The target was the RNA polymerase sigma24 factor from Actinomycetes: MRSDEDQDRRQFSEYFAARQDVVRRTAYLMCGDWHWADDLTQSAFIRLAAGWHRIRDPQAVDAFVRTCLVRAYLSETRRMWRRRERPVAEPPDVAGADDDAEAATRRVVFARALRQVPPRQRVTLVCRFYQGMDVAETAAVLGCSEGTVKSQTARGLATLREILGDAVTVAAPAWATEGSA

The starting nanobody, numbered sequentially along its chain, was: QVQLVESGGGLVQPGGSLRLSCAASGFDFEYSIINWVRQPPGKGLEWVSGIMAAIGFATYADSVEGRFTIIRDNDKKMVYLQMTSLKTEDTAVYYCAKDKNDNLGGPRNLDNLESEGQGTQVTVSS

Structure prediction before any mutation:
Amino acid sequence: MRSDEDQDRRQFSEYFAARQDVVRRTAYLMCGDWHWADDLTQSAFIRLAAGWHRIRDPQAVDAFVRTCLVRAYLSETRRMWRRRERPVAEPPDVAGADDDAEAATRRVVFARALRQVPPRQRVTLVCRFYQGMDVAETAAVLGCSEGTVKSQTARGLATLREILGDAVTVAAPAWATEGSA
Amino acid sequence: QVQLVESGGGLVQPGGSLRLSCAASGFDFEYSIINWVRQPPGKGLEWVSGIMAAIGFATYADSVEGRFTIIRDNDKKMVYLQMTSLKTEDTAVYYCAKDKNDNLGGPRNLDNLESEGQGTQVTVSS
Repeated sequence: MRSDEDQDRRQFSEYFAARQDVVRRTAYLMCGDWHWADDLTQSAFIRLAAGWHRIRDPQAVDAFVRTCLVRAYLSETRRMWRRRERPVAEPPDVAGADDDAEAATRRVVFARALRQVPPRQRVTLVCRFYQGMDVAETAAVLGCSEGTVKSQTARGLATLREILGDAVTVAAPAWATEGSA
Repeated sequence: QVQLVESGGGLVQPGGSLRLSCAASGFDFEYSIINWVRQPPGKGLEWVSGIMAAIGFATYADSVEGRFTIIRDNDKKMVYLQMTSLKTEDTAVYYCAKDKNDNLGGPRNLDNLESEGQGTQVTVSS
């Protein structure tokens, strides 16, 4: 009994340590604010901790956290909508290690582009492509049809393409666009 | 049938550069994420980089960020991996792969990747 609880707490702590950064980065892509992303991440892991003892399949853990994160975001955006507030996306300083300046700039450009994508298209893209949910999973999490997921994905990608053009990747060097190797 | 065929590997010295190529066919390339994964000697597969073909958005493993660049050409259905500042720990067989679930942060299960190529060997040694 007590050793089972100790094992559960250790396993949760290991999972949290391994996954918190990925979950936090995913939250930032949805909301554009590191403080808000931290709050969303905390909400998702609090929900996971409360249900940890009932989850036996490690892949069900990942799915549960992904769902909790997206639903926390949707709930907060509905609350802001009712108050007629818009989330202000302002990227904070990147904490921690010195990253490649180019890589950091690319992430900022992408996050700003996502902020210009309408909210349902944006969250749909994050589910589909950053969290790796398929169409059916995304529909279940967002509470909509698979047809809606497909159409919002297509519109979201078209919107990103219009905003970014070729700016999403580092401008291709001359060798990458030539006919010779 | 999904086909992803790698080429461009070779022997280079530490600090050197190399470009890998991936020719893709048999799937809707534009609406896919194309990944590079690698298998170091005596180790399992490890995700390296992925690109969303529709918009050219790229993601990288922490170990290669800043040194590797993934690029796509939608007209030719090609994906490239430009590697610079190569280290001995980059020695591996490199594979170009597609996951059933498109995930920019890398496939959730590397053992279920779709790849028909034999990979391309990259050896970094002095």

All structures and outcomes were computed rather than measured, so every verdict on binding is a prediction from a modelled interface.

The first trial changed E to M at binder position 30, whose contacts were unknown because the starting design could not be placed reliably on the target. The replacement was predicted to be helpful and became the running best. M30 only grazed target R161, so its contacts did not explain the gain.

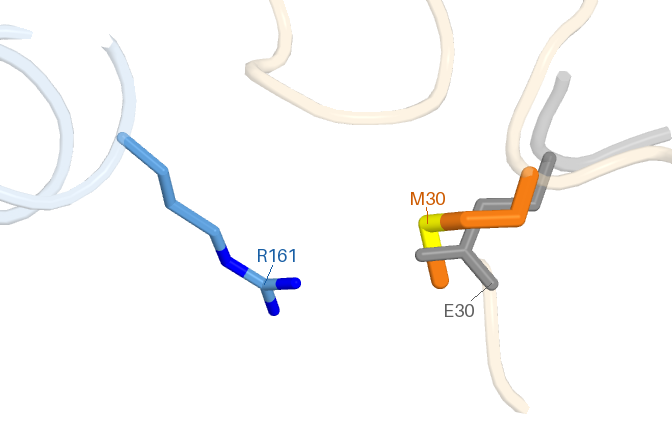
E to M at position 30 is shown near target R161, with the old side chain gray, the new one orange and target residues blue. Each close-up shows one of several predicted models, with close polar atoms joined by dashes; the discussion ignores those that don't recur across predictions.

Binder A54, which rested against target L157, was changed from A to V. This was predicted to be harmful. No dependable binding arrangement emerged, perhaps because the branched valine needed more room than alanine's methyl group.

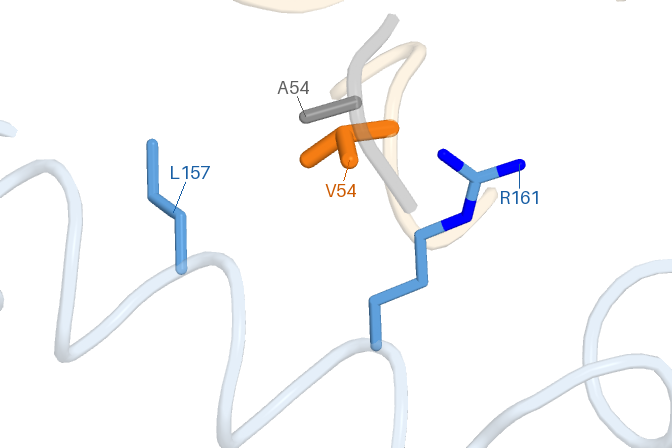
A to V at position 54, with target L157 and R161.

The same contact with target L157 was altered by A to W at position 54. The prediction was again harmful, and the binder's placement was uncertain. As with valine, crowding against the target helix was a plausible cause.

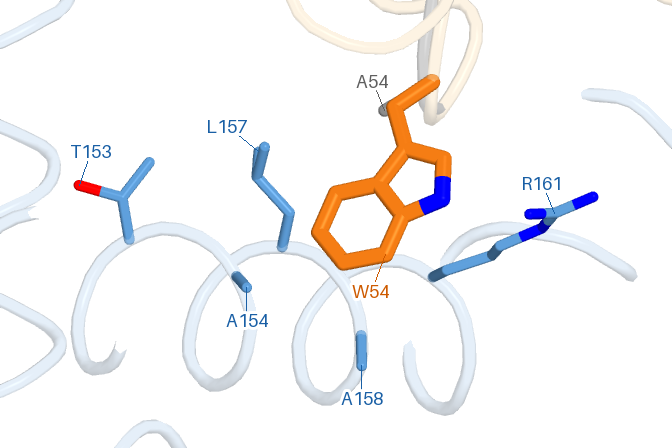
A to W at position 54, overlaid on the earlier pose near target A154, L157 and R161.

Three replacements came together: I to E at position 55, F to E at position 57 and D to Y at position 102. I55 had touched target L160 and R161, F57 had met target F110, and D102 had formed a salt bridge with target R128 while contacting F129. The combination was predicted to be very harmful and gave no reliable complex. Charges at greasy contacts and a missing salt bridge could each have contributed.

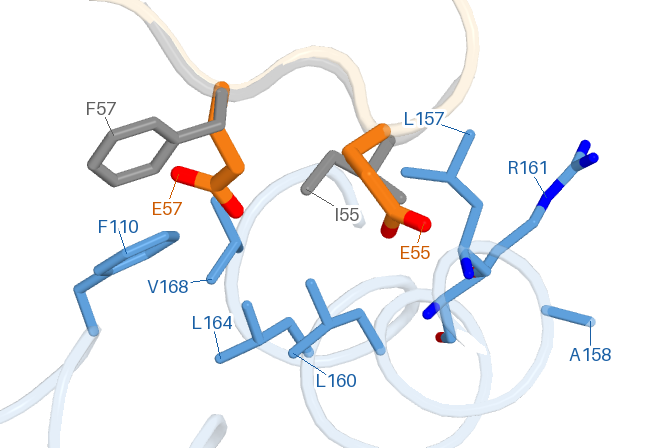
I to E at position 55 and F to E at position 57, overlaid on the earlier pose near target F110, L160 and R161.

D to T at position 102 removed the carboxylate that paired with target R128 beside F129. On its own, this was predicted to be harmful. The binding geometry was unresolved, possibly because a neutral hydroxyl could not replace the charge pairing.

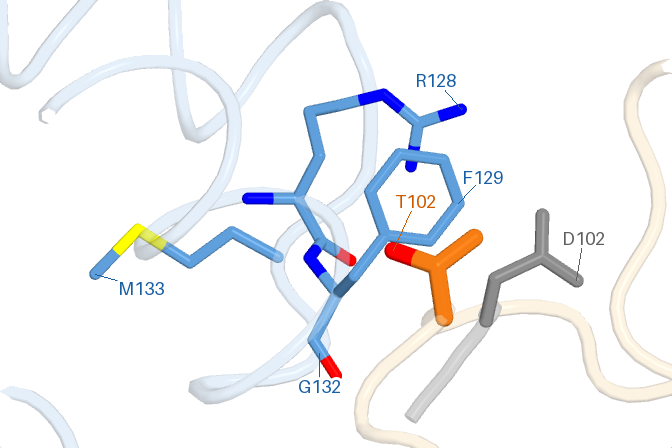
D to T at position 102, overlaid on the earlier pose near target R128 and F129.

Next came I to R at position 55, where isoleucine lay against target L160 and R161. It was predicted to be very harmful, leaving no convincing placement. Arginine probably sacrificed compact hydrophobic packing while bringing a like charge toward target R161.

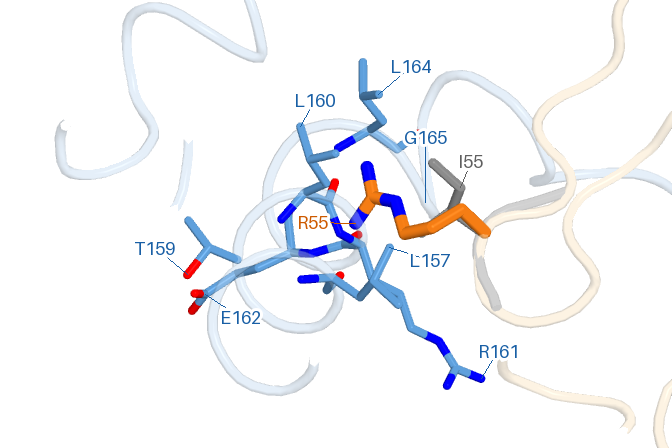
I to R at position 55, overlaid on the earlier pose near target L160 and R161.

D to L at position 102 made the partner of target R128 and F129 hydrophobic. The change was predicted to be harmful, and the complex could not be modelled with confidence. Leucine can suit an aromatic neighbour, but apparently that did not offset losing the salt bridge.

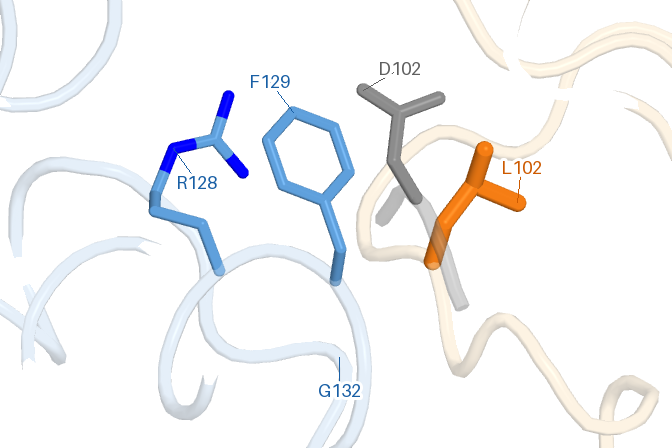
D to L at position 102, overlaid on the earlier pose near target R128 and F129.

Another trial combined N to R at position 101, N to W at position 103 and G to W at position 105. N101 had hydrogen bonded to target E137 and the G132 backbone, N103 had touched target G132, and G105 had lacked a steady partner. The set was predicted to be helpful and was carried forward. R101 kept the backbone bond, leaned on target G132 and formed a salt bridge with E137. W103 covered target R66, Y130, Q131 and G132, while W105 reached target R107, F110 and Y130. Elsewhere, target L157 contacted binder I55 instead of A54, and binder R108 lost its bond to the target Q131 backbone. Broader aromatic packing and the charge pair probably helped, although no single replacement could be credited.

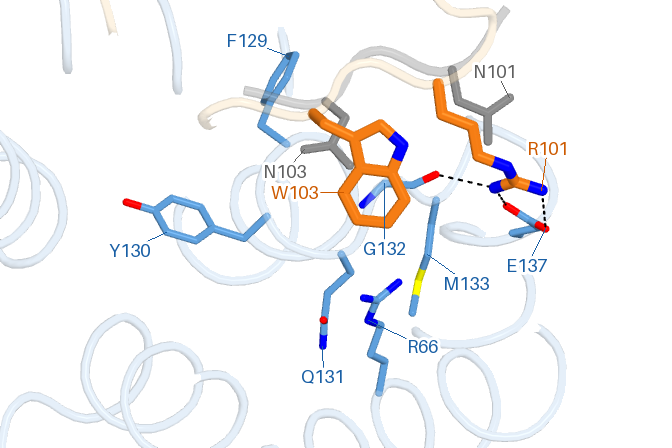
N to R at position 101 and N to W at position 103, with target Y130, G132 and E137.

The running best then received M to W at position 52, D to V at position 102 and R to D at position 108. M52 had touched target F110 and F129, D102 had paired with target R128, and R108 had sat near the like-charged target R66. Together they were predicted to be harmful. The binder shifted, with W52 also reaching target L157 and L160 and D108 pairing with target R25, but V102 only brushed target F129 and Y130. Losing the salt bridge to target R128 and binder R101's bond to the target backbone may have outweighed the additions.

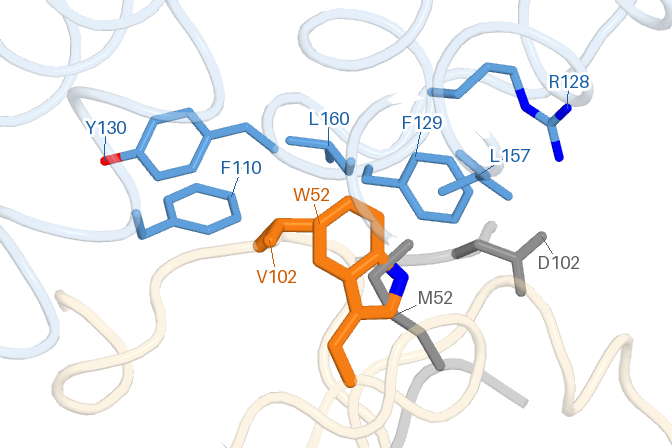
M to W at position 52 and D to V at position 102, with target F110, R128 and F129.

L to W at position 104 enlarged a residue that nestled among target F110, F129 and Y130 and shared a backbone hydrogen bond with F129. The predicted effect was very harmful. No trustworthy arrangement remained, suggesting that the indole was too bulky for this aromatic cluster.

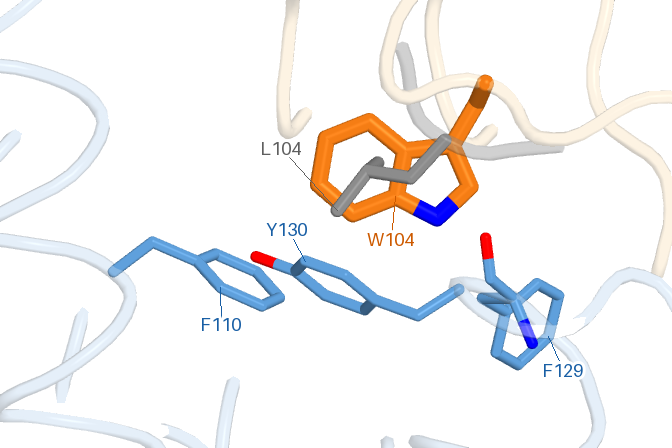
L to W at position 104, overlaid on the earlier pose near target F110, F129 and Y130.

I to L at position 33, F to Y at position 57 and R to N at position 101 were tried jointly. On the target, the old residues had respectively engaged F129, then R106 and F110, and G132 and E137. The trio was predicted to be very harmful and could not be positioned reliably. Altered branching, an added hydroxyl or the loss of a charge pair might have been responsible.

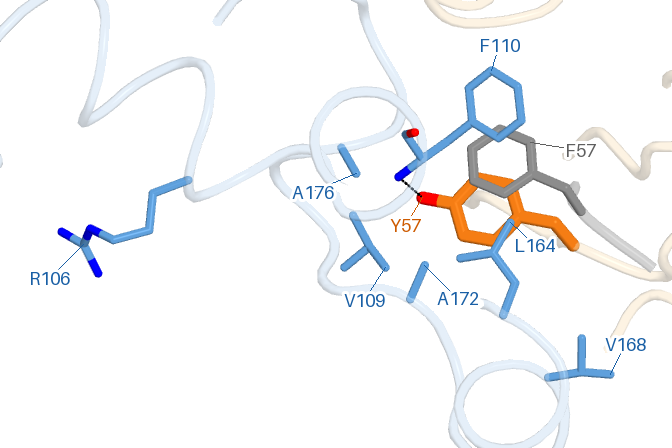
F to Y at position 57, with target R106, F110 and L164.

T to D at position 59 changed a residue that only skimmed target R106. It was predicted to be harmful. D59 formed a salt bridge with target R107, but the binder moved, separating its I33 from target F129 and breaking the bridge from D102 to target R128. The new pairing seemingly cost more valuable contacts.

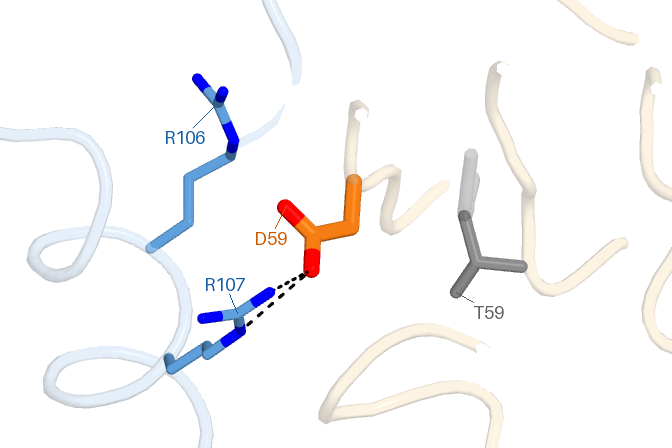
T to D at position 59, with target R106 and R107.

Binder I55, now lying against target L157, L160 and R161, was changed from I to F. This was predicted to be very harmful, with no well-defined complex. Since phenylalanine is also hydrophobic, the site probably depended on size and shape as well as polarity.

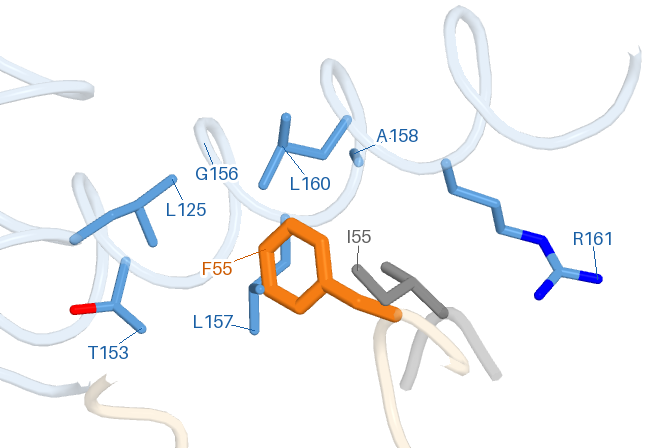
I to F at position 55, overlaid on the earlier pose near target L157, L160 and R161.

D to F at position 102, W to D at position 103 and W to Q at position 105 replaced the partner of target R128 and both tryptophans touching target Y130. The set was predicted to be very harmful. In a shifted complex, F102 made a backbone hydrogen bond with target F129, D103 scarcely reached target V22 and Y130, and Q105 hydrogen bonded to target R25. These contacts presumably could not replace the salt bridge and broad ring surfaces.

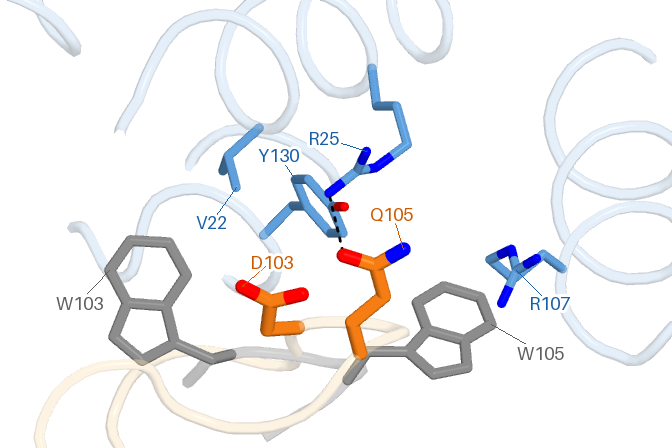
W to D at position 103 and W to Q at position 105, with the old binder overlaid on the new pose near target V22, R25 and Y130.

A to R at position 54 lengthened a residue whose backbone hydrogen bonded to target R161. The replacement was predicted to be very harmful. The binder had no dependable position, consistent with crowding again, perhaps worsened by repulsion from target R161.

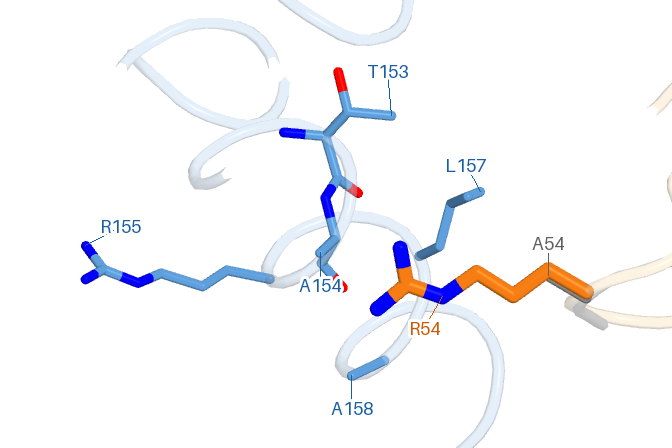
A to R at position 54, overlaid on the earlier pose near target A154, R155 and L157.

M to L at position 52 altered a contact with target F110 and F129. Predicted to be helpful, it joined the running best. L52 kept only the F129 contact, while binder A54 regained target L157. The shorter, less flexible leucine may have let neighbouring residues settle more closely.

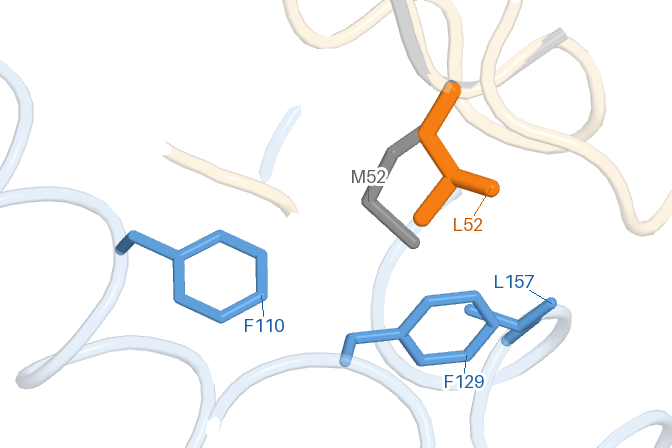
M to L at position 52, with target F110, F129 and L157.

A further trial joined D to E at position 102, L to W at position 104 and W to L at position 105. D102 had paired with target R128, L104 had touched target F110 and F129, and W105 had spanned target R106, R107, F110 and Y130. The predicted result was very harmful, and no reliable placement emerged. Tryptophan at position 104 may have sufficed, given its earlier effect alone, so the other two replacements could not be judged.

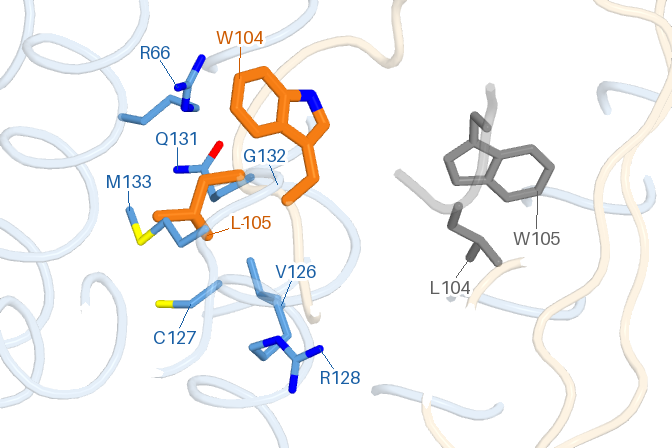
W to L at position 105 and L to W at position 104, overlaid on the earlier pose near target R66, R128 and Q131.

A to W at position 54 was tried again on the newer running best, where alanine touched target L157 and bonded through its backbone to target R161. Here it was predicted to be very harmful. The geometry was again uncertain, supporting the inference that this position had little spare room.

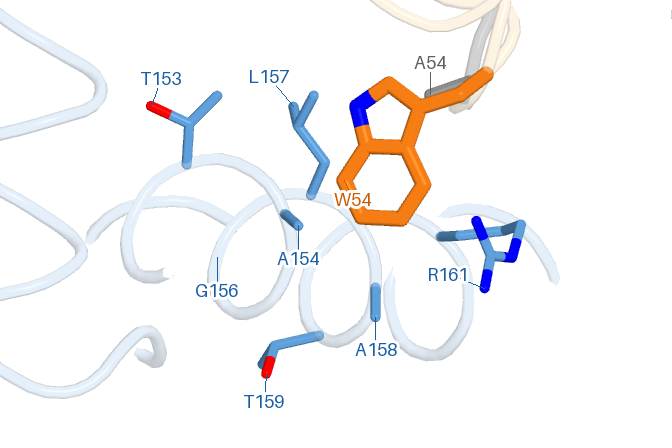
A to W at position 54, overlaid on the earlier pose near target A154, L157 and R161.

The overall best design carried E to M at position 30, M to L at position 52, N to R at position 101, N to W at position 103 and G to W at position 105. It ranked far above the start, with a moderately confident predicted interface, and its sequence was: QVQLVESGGGLVQPGGSLRLSCAASGFDFMYSIINWVRQPPGKGLEWVSGILAAIGFATYADSVEGRFTIIRDNDKKMVYLQMTSLKTEDTAVYYCAKDKRDWLWGPRNLDNLESEGQGTQVTVSS

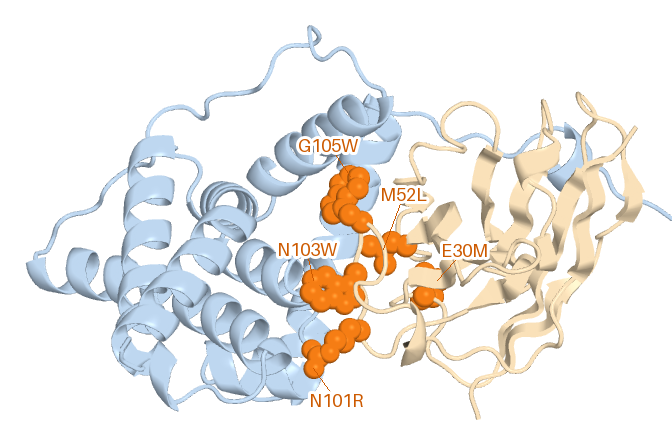
The whole final complex, with the target pale blue, the binder pale orange and side chains that differ from the start as orange spheres.

The predictions favored a binder that engaged two hydrophobic patches and the charges around them. Along the target helix bearing L157, L160 and R161, they favored a small alanine at position 54 and a branched aliphatic isoleucine at 55, alongside binder Y31. Around target F110, F129 and Y130, the interface rested on aliphatic binder residues I33, L52 and L104 and aromatic F57, W103 and W105. Binder D102, R101 and E65 supplied opposite charges for target R128, E137 and R106, respectively, and methionine was preferred to glutamate at position 30 for unclear reasons. The predictions disfavored extra bulk at positions 54 and 104, arginine or phenylalanine at 55, neutral residues at 102, and new salt bridges that came at the expense of established contacts.